Mutations at the interface of a minibinder and a DUF664 protein

The starting design is a 64-residue minibinder that lays two helices and a C-terminal loop against its target, a DUF664 domain-containing protein from a Dehalococcoidia bacterium.

Target sequence: MEVKEVLVRSLNESWTYLTEATDGLTQEEIAWSPAPHCNSLAFILWHVARVEDIWIGPVIQHSAGVYLTQNWQERLGIPVEETGFGYNEEQLLAWPVPRLEDLCEYAQAVRENTLAFLETLAPEKLLEVPRADHPGETTGMILAHLITEIALHVGQIDYLRGVHRGLDTPHAGHWR

Starting design: TDEEYERLRESKERLRETYEELLKLPPDSEEGQELQKEIVKDMNELIDEMERIYDDDGDDRRWF

Folding the sequences together gives this model.
């Protein structure tokens, strides 16, 4: 099995878990957090999609990415310069919660861009270093880190679904 | 540090301003294409500033 086939399998599995974890949630549920200093499900979803978008576009492909080219700033109401990095409690409280459908549509557009990139990626390109001032940071290592990042955040999202829905989640049998 | 957060704020401002100018231009224009290249540069500088802060804090897990 080639490396890019492994990456695509992992991305498809995490996508399935994400869509099942978010299916049917209300705006109140996605905005909820256990405390003011904790991320909501909606925030985590937006953040992980932004992270994938940034690393696939500007970093690896040297392109503007989905958020900019499809004008997601207007559609989600969150400025292009925001990624979720370093948000304090006040910033989290003021963060405008987008509609779930819009968040999912953004995440889907980002994933479609990622999969299109991987489809045309020649295996030897995994050894290239997209940022010359970061020697040893190959495209392959970035992609491996991104897989881990996505899985962690999907796990957080699935947990938050469980807070509201209990064992009525599609993933309950996987984690019991 | 305060200095690192100031650079982060400046990087965010630069990206926002460049994007606002891009929105005023036809997507296929030569000027629009040049601004898209500048957006890529601005975004990578923003990422560099975020990583510097992460390295200094040692335990900031914004990617995790």
């Amino acid at each position: 099995m080639e490396v890019k086939e492994v990456l695509v399998r992992s991305l498809n599995e995490s996508w399935t878990y994400l869509t099942e974890a978010t299916d049917g949630l209300t705006q109140e549920e996605i905005a909820w957090s256990p405390a003011p200093h904790c991320n909501s499900l909606a925030f985590i979803l937006w953040h992980v999609a932004r992270v994938e978008d940034i690393w696939i576009g500007p970093v690896i492909q040297h392109s503007a990415g989905v958020y900019l080219t499809q004008n997601w700033q207007e559609r989600l109401g969150i400025p292009v310069e925001e990624t979720g990095f370093g948000y304090n409690e006040e910033q989290l409280l003021a963060w405008p919660v987008p509609r779930l459908e819009d968040l999912c549509e953004y995440a889907q557009a980002v994933r479609e861009n990622t999969l299109a990139f991987l489809e045309t990626l020649a295996p030897e390109k995994l050894l290239e270093v997209p940022r010359a001032d970061h020697p040893g940071e190959t495209t392959g290592m970035i992609l491996a880190h991104l897989i881990t990042e996505i899985a962690l955040h999907v796990g957080q999202i699935d947990y938050l679904r469980g807070v509201h829905r209990g064992l009525d989640t599609p993933h309950a049998g996987h984690w019991r | 540090t305060d200095e690192e957060y100031e650079r982060l704020r400046e990087s965010k401002e630069r990206l926002r301003e460049t994007y606002e100018e891009l929105l005023k231009l036809p997507p296929d224009s030569e000027e629009g294409q040049e601004l898209q290249k500048e957006i890529v540069k601005d975004m990578n500088e923003l990422i560099d500033e975020m990583e510097r802060i992460y390295d200094d804090d040692g335990d900031d897990r914004r990617w995790f």

Target residues are always labelled as such below, and all others belong to the binder. On helix 1, Lys12 and Arg16 form salt bridges with target Glu82 and Glu81 respectively, while Tyr19 lies against target Leu68, Gln73 and Val80. Helix 2 sets Met43 and Ile47 on a hydrophobic patch made of target Ile54, Trp55 and Pro58, and pairs Asp48 and Glu51 with target Arg131. Leu8, Met50 and Ile53 gather around target Phe85, and Trp63 in the loop rests on target Val51 and Trp55.

All structures and effects described here are computed predictions, untested by experiment. Each design is made from, and compared with, the baseline, which is the best design up to that point.

Design 1 mutates Ile47 to Val and Asp56 to Ala, both on helix 2, and is predicted to be neutral. The shorter valine no longer reaches target Ile54 but stays on target Trp55, which appears to be enough. Position 56 has no lasting contact with the target in either form. The starting design remains the baseline.

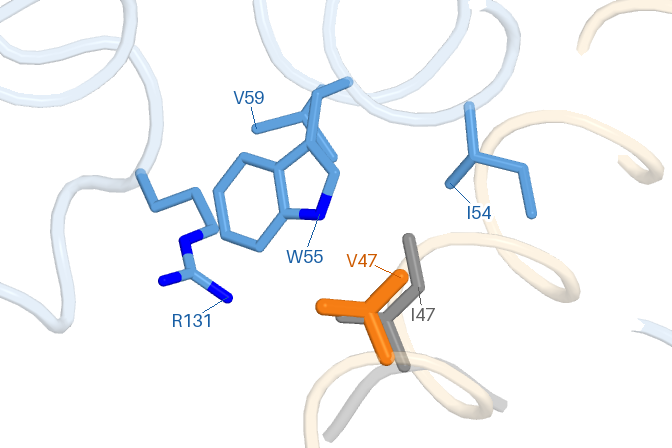
Ile47 to Val near target Ile54 and Trp55, with the old side chain in gray, the new one in orange and target residues in blue. These views use one predicted model apiece and draw its polar contacts as dashes; only those that persist from model to model count as bonds in the text.

Design 2 combines Leu8 to Ile, Lys12 to Arg, Leu46 to Ile and Ile47 to Met, with a deleterious predicted effect. Arg12 and Met47 keep the partners of the residues they replace, but Ile8 loses target Phe85, as does the unchanged Ile53. Poorer burial of that aromatic ring may be the cost, though no mutation is tested separately.

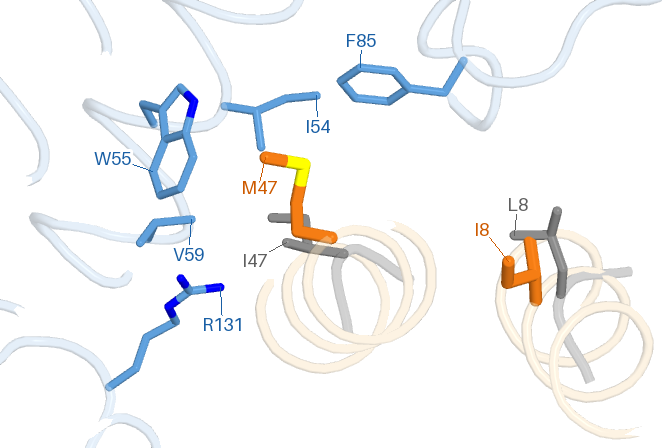
Ile47 to Met and Leu8 to Ile, with target Ile54, Trp55 and Phe85.

In design 3, Leu8 to Thr, Val40 to Ala, Asp48 to Gly and Phe64 to Leu are together predicted to be deleterious. Glycine removes a salt bridge to target Arg131 and generally destabilizes helices. Positions 8 and 53 again leave target Phe85, and new contacts with that ring from Trp63 and Leu64 apparently do not make up for these losses.

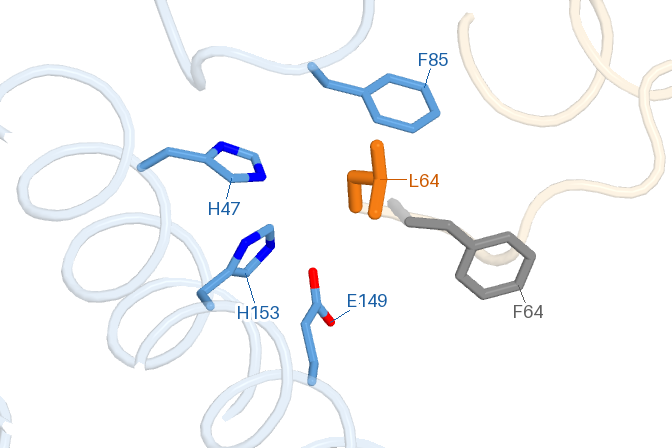
Phe64 to Leu near target His47 and Phe85, with the old binder laid onto the new pose.

Design 4 carries Val40 to Phe, Glu51 to Lys, Arg62 to Glu and Phe64 to Lys, and the prediction is strongly deleterious. The binder can no longer be placed reliably, so its new contacts are unknown. One plausible contributor is Lys51, which puts a positive charge where glutamate paired with target Arg131.

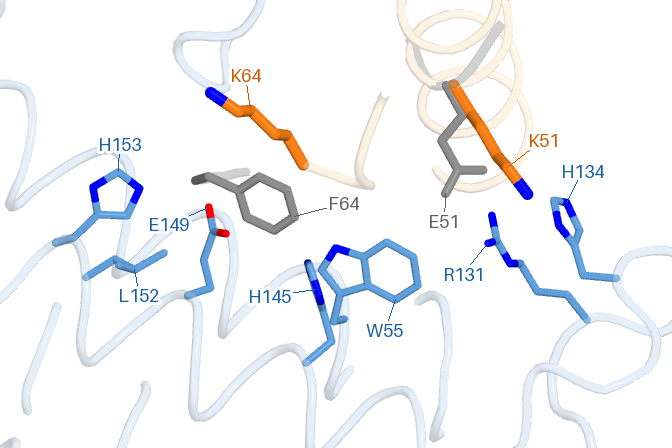
Phe64 to Lys and Glu51 to Lys, laid onto the earlier design's pose, with target Arg131, Glu149 and His153.

Design 5 changes Lys41 to Ala, Ile47 to Val, Asp60 to Ser and Arg62 to Pro. The set is predicted to be neutral. Val47 again stays on target Trp55. Lys41 and Asp60 have no stable partner, and Arg62 only grazes target His47 and Glu149, so there is probably little to lose at these positions.

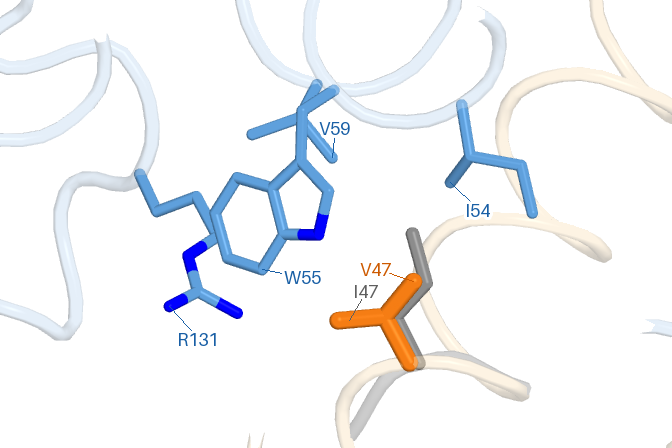
Ile47 to Val beside target Ile54, Trp55 and Val59.

Design 6, with Asn44 to Lys and Asp48 to Arg, has a neutral predicted effect. Position 44 trades a hydrogen bond to the backbone of target Pro58 for one to target His62. Arg48 gives up the salt bridge with target Arg131, but also removes a negative charge from beside target Asp133. These gains and losses may cancel.

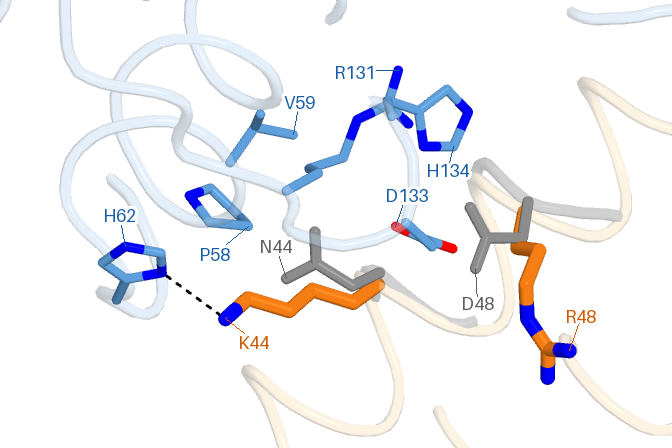
Asn44 to Lys and Asp48 to Arg, with target Pro58, His62, Arg131 and Asp133.

Design 7 mutates Leu15 to Ile and Leu46 to Ala, and is predicted to be beneficial. On helix 1, Ile15 keeps target Glu81 and lets go of target Val80. On helix 2, Ala46 drops a marginal contact with target Glu81. Elsewhere, Gln36 now meets target Leu68 and Val40 adds target Pro58 and Ala64, while Met43 leaves target Ile54. The pair may let the early part of helix 2 settle closer to the target. Both mutations enter the baseline.

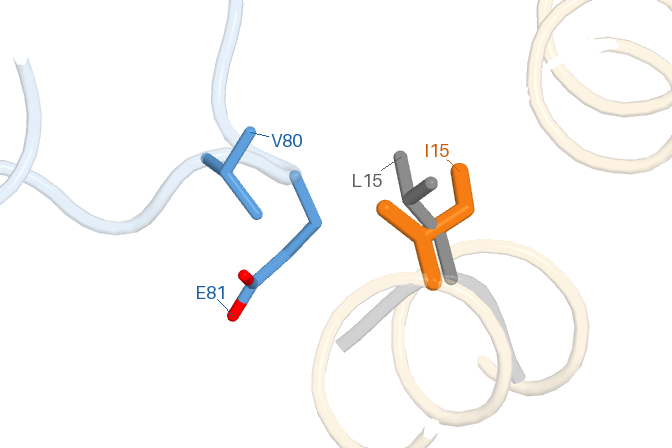
Leu15 to Ile next to target Val80 and Glu81.

In design 8, Asn44 to Thr and Ile47 to Val are predicted to be neutral. Thr44 exchanges the hydrogen bond to target Pro58 for packing against target Arg131, and Val47 touches target Val59 instead of target Ile54 while keeping target Trp55. These look like even trades, and neither mutation is carried forward.

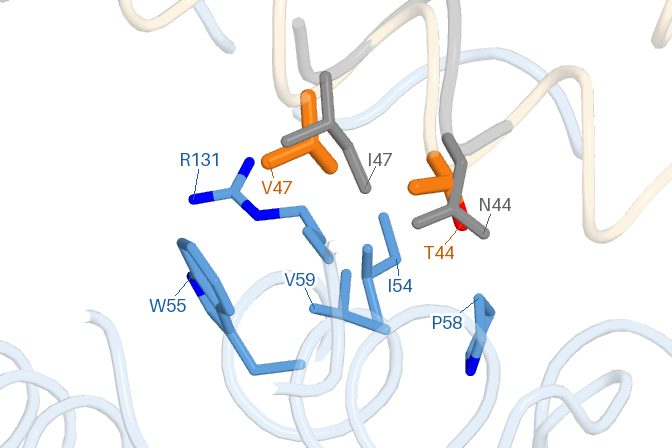
Ile47 to Val and Asn44 to Thr, with target Trp55, Pro58, Val59 and Arg131.

Design 9 brings together Lys12 to Arg, Arg16 to Glu, Asn44 to Ser and Asp48 to Tyr. Its predicted effect is strongly deleterious. Arg12 lacks the salt bridge to target Glu82, and Glu16 puts a negative charge beside target Glu81. Ser44 and Tyr48 find new contacts around target Val59 and Arg131, but the binder shifts: Leu8 leaves target Phe85, and target Leu68 loses its contact with Leu22 and its backbone hydrogen bond with Tyr19. Charge repulsion may help to displace helix 1.

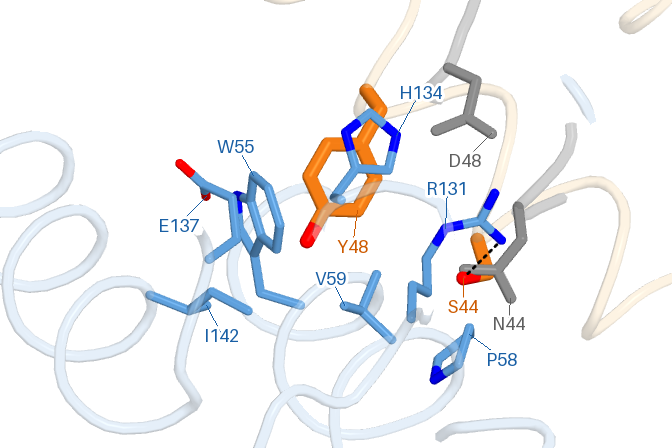
Asp48 to Tyr and Asn44 to Ser among target Trp55, Pro58, Val59, Arg131 and His134.

Design 10 changes Leu23 to Glu, Gln36 to Arg, Asp48 to Asn and Glu51 to Lys, and is predicted to be strongly deleterious. Asn48 still hydrogen bonds to target Arg131, but that arginine is left without an acidic partner on the binder. Glu23 also sits near the like charge of target Glu74, and the same Tyr19 and Leu22 contacts with target Leu68 disappear. Poorer charge matching is a likely part of the explanation.

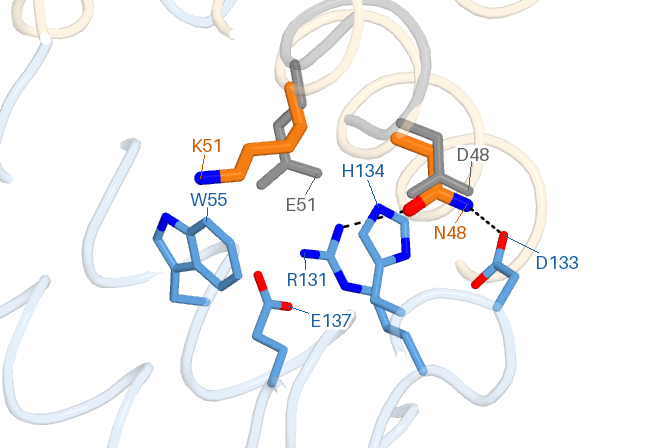
Asp48 to Asn and Glu51 to Lys, with target Arg131, Asp133, His134 and Glu137.

For design 11, which has Arg16 to Asn, Tyr19 to Phe, Ile47 to Val and Met50 to His, the prediction is deleterious. Asn16 hydrogen bonds to target Glu81, and Phe19 keeps the ring packing without tyrosine's hydrogen bonds. His50 still touches target Phe85, but Leu8 and Ile53 no longer do. A polar ring may unsettle this hydrophobic cluster, although the lost charge at position 16 could also matter.

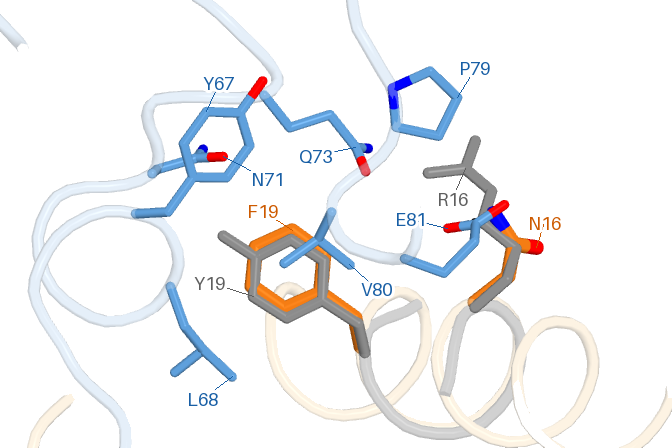
Tyr19 to Phe and Arg16 to Asn, with target Leu68, Asn71, Gln73 and Glu81.

Design 12 pairs Tyr19 to Phe with Phe64 to Tyr and is predicted to be neutral. Without the hydroxyl, position 19 cannot hydrogen bond to target Asn71 or the backbone of target Leu68, yet its ring stays on target Leu68, Gln73 and Val80. This suggests that the ring matters more than the hydroxyl. Tyr64 gives up the baseline's contacts with target His47 and Phe85 at no evident cost.

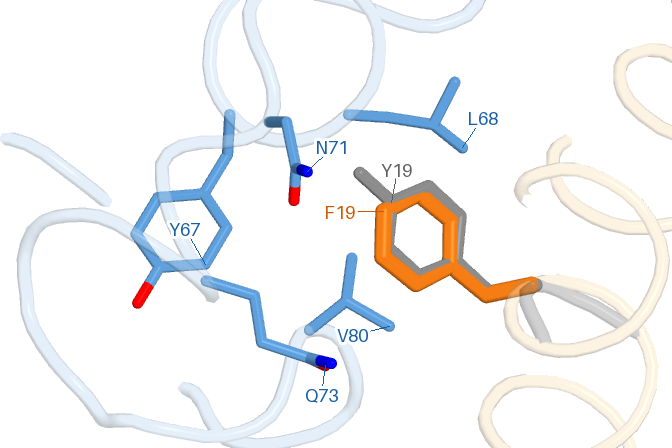
Tyr19 to Phe beside target Leu68, Asn71, Gln73 and Val80.

Design 13 mutates Arg16 to His and Val40 to Tyr, with a deleterious predicted effect. The contacts do not explain it: both residues keep their packing and add hydrogen bonds, His16 to target Glu81 and Tyr40 to the backbone of target His62. Reduced positive charge near the acidic target loop, or too much bulk at position 40, could be responsible.

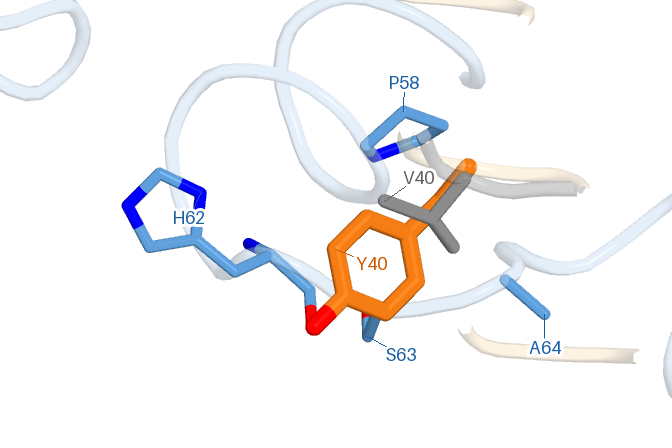
Val40 to Tyr, with target Pro58, His62, Ser63 and Ala64.

In design 14, Ile39 to Leu and Asn44 to Ser are predicted to be strongly deleterious. Leu39 still touches target Leu68, but Leu22 no longer does, and Tyr19 loses its hydrogen bond there. Ser44 lies against target Pro58 and Val59 without asparagine's backbone hydrogen bond. Each of these bonds is also lost in a neutral design, so altered packing around target Leu68 may matter more, though the size of the effect is hard to account for.

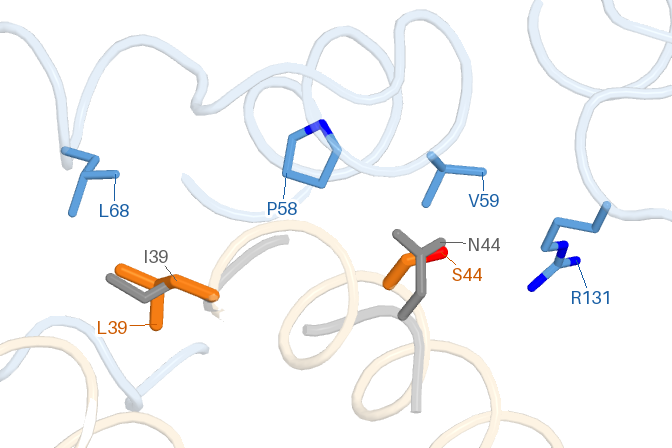
Asn44 to Ser and Ile39 to Leu, with target Pro58, Val59 and Leu68.

Design 15 combines Ile15 to Tyr, Arg16 to Gly, Met43 to Pro and Arg62 to Lys, and the prediction is strongly deleterious. No dependable model of the complex emerges. In the baseline, Ile15 and Arg16 lie on target Glu81 and Met43 on target Pro58. Glycine is flexible and proline lacks a backbone amide hydrogen, so both helices may be disrupted where they meet the target.

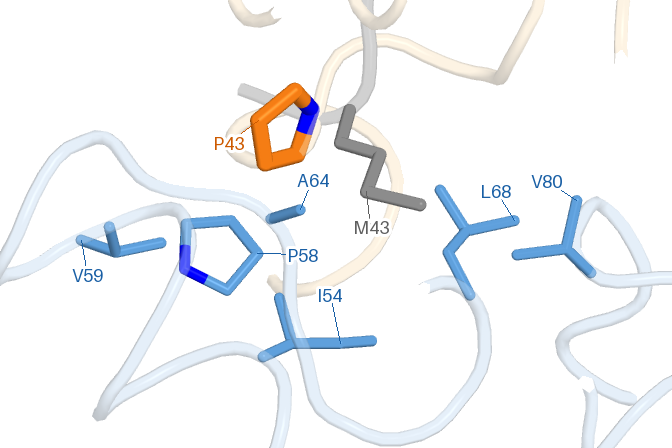
Met43 to Pro, with target Ile54, Pro58 and Leu68.

Design 16 changes Ile15 to Tyr and Met50 to Pro. It is predicted to be strongly deleterious, and the binder's placement is again uncertain. Proline replaces a side chain that covers target Phe85 and may kink helix 2. Tyrosine, shared with the previous design, may also be too large for the space beside target Glu81.

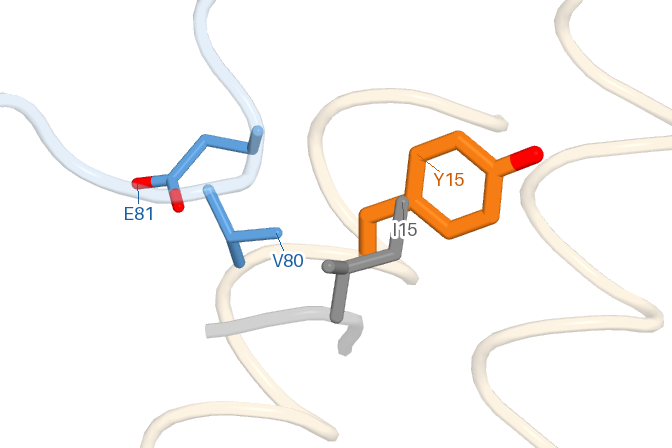
Ile15 to Tyr, with target Val80 and Glu81.

Design 17 carries Arg16 to Gln, Gln36 to Phe, Glu51 to Asp and Arg62 to Met, with a strongly deleterious predicted effect. Asp51 keeps the salt bridge to target Arg131, Phe36 adds target Ala64 and Thr69, and Met62 reaches target Trp55 and His145. However, Gln16 offers no charge to target Glu81, Leu22 leaves target Leu68, and Val40 leaves target Pro58. The added contacts may come at the expense of how the helices sit.

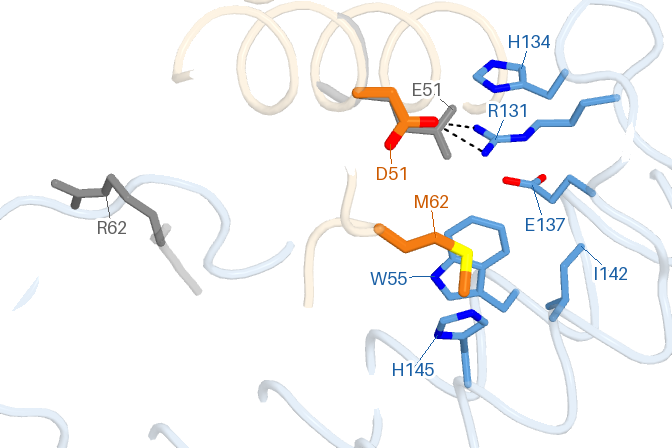
Arg62 to Met and Glu51 to Asp near target Trp55, Arg131 and His145, with the old binder laid onto the new pose.

For design 18, Asn44 to Leu and Phe64 to Thr, the prediction is neutral. Leu44 replaces the hydrogen bond to target Pro58 with hydrophobic contact on target Val59. Thr64 leaves target His47 and Phe85 and makes a backbone hydrogen bond to target Asn39, consistent with an adaptable chain end. Ile47 loses target Trp55 without a net penalty.

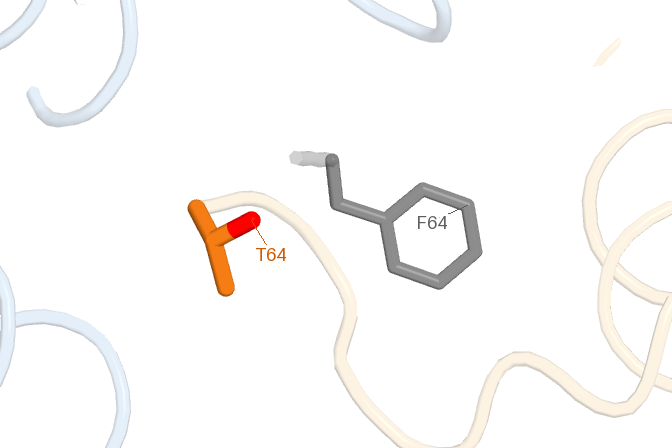
Phe64 to Thr, with the old binder laid onto the new pose and no target residue close enough to draw.

Design 19 mutates Ser11 to Thr, Tyr19 to His, Met43 to Gln and Ile47 to Val, and is predicted to be beneficial. His19 gives up target Leu68 and Asn71, keeps a ring on target Val80 and Gln73, and hydrogen bonds to the latter. Gln43 holds target Pro58 and adds target Ile54, the residue that Val47 releases. Asn44 gains target Val59, while Thr11 has no stable partner. Since Val47 also appears in neutral designs, His19 and Gln43 are plausible contributors, but neither is isolated. All four mutations are kept.

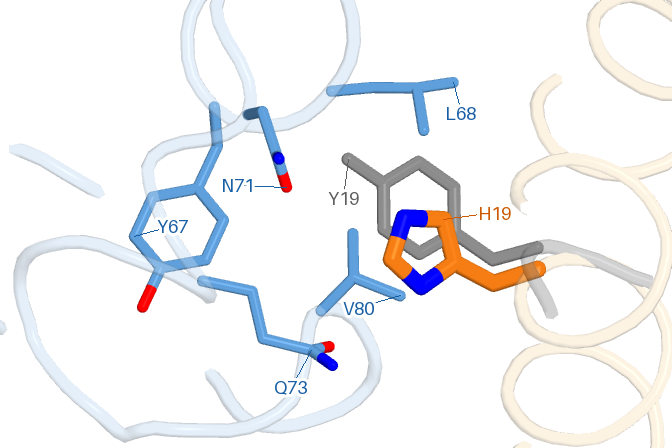
Tyr19 to His among target Leu68, Asn71, Gln73 and Val80.

Design 19 is the best overall, with a confidently modelled interface and far better predicted binding than the starting design. It carries Ser11 to Thr, Leu15 to Ile, Tyr19 to His, Met43 to Gln, Leu46 to Ala and Ile47 to Val.

Final design: TDEEYERLRETKERIRETHEELLKLPPDSEEGQELQKEIVKDQNEAVDEMERIYDDDGDDRRWF

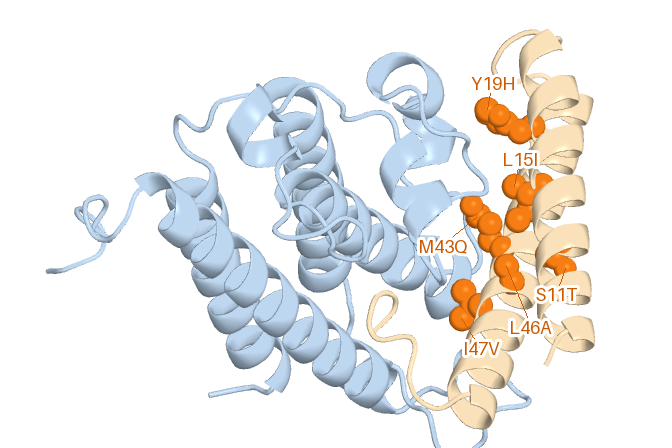
The final complex, with the target in pale blue, the binder in pale orange and the side chains that differ from the start as orange spheres.

What this target wants has to be inferred from mutations made in groups. On helix 1, the predictions favor positive side chains at positions 12 and 16, facing target Glu82 and Glu81; every design that replaces Arg16 fares worse. They also favor an aliphatic residue such as isoleucine at 15 and a ring at 19 against target Gln73 and Val80, where the best design has histidine. Around target Phe85, they favor keeping the hydrophobic group of Leu8, Met50 and Ile53.

On helix 2, the predictions favor Gln36 and Ile39 against target Leu68, a compact Val40 by target residues 62 to 64, and side chains such as Gln43 and Val47 that together cover target Ile54, Trp55 and Pro58, with a small alanine at 46. An acidic partner for target Arg131 is preferred, particularly Glu51, whereas Asp48 can be exchanged in at least one setting. Positions 41, 56, 60, 62 and 64 each accept some substitution, and position 44 accepts lysine, threonine or leucine.

The predictions argue against proline or glycine in the contacting helices, lysine at 51, and new acidic residues beside target Glu81 or Glu74. Serine at 44 and large aromatic residues at 15, 36 or 40 appear only in designs predicted to be deleterious. Extra contacts are not favored when they come with a loss of charge pairing or a disturbed fit of the two helices.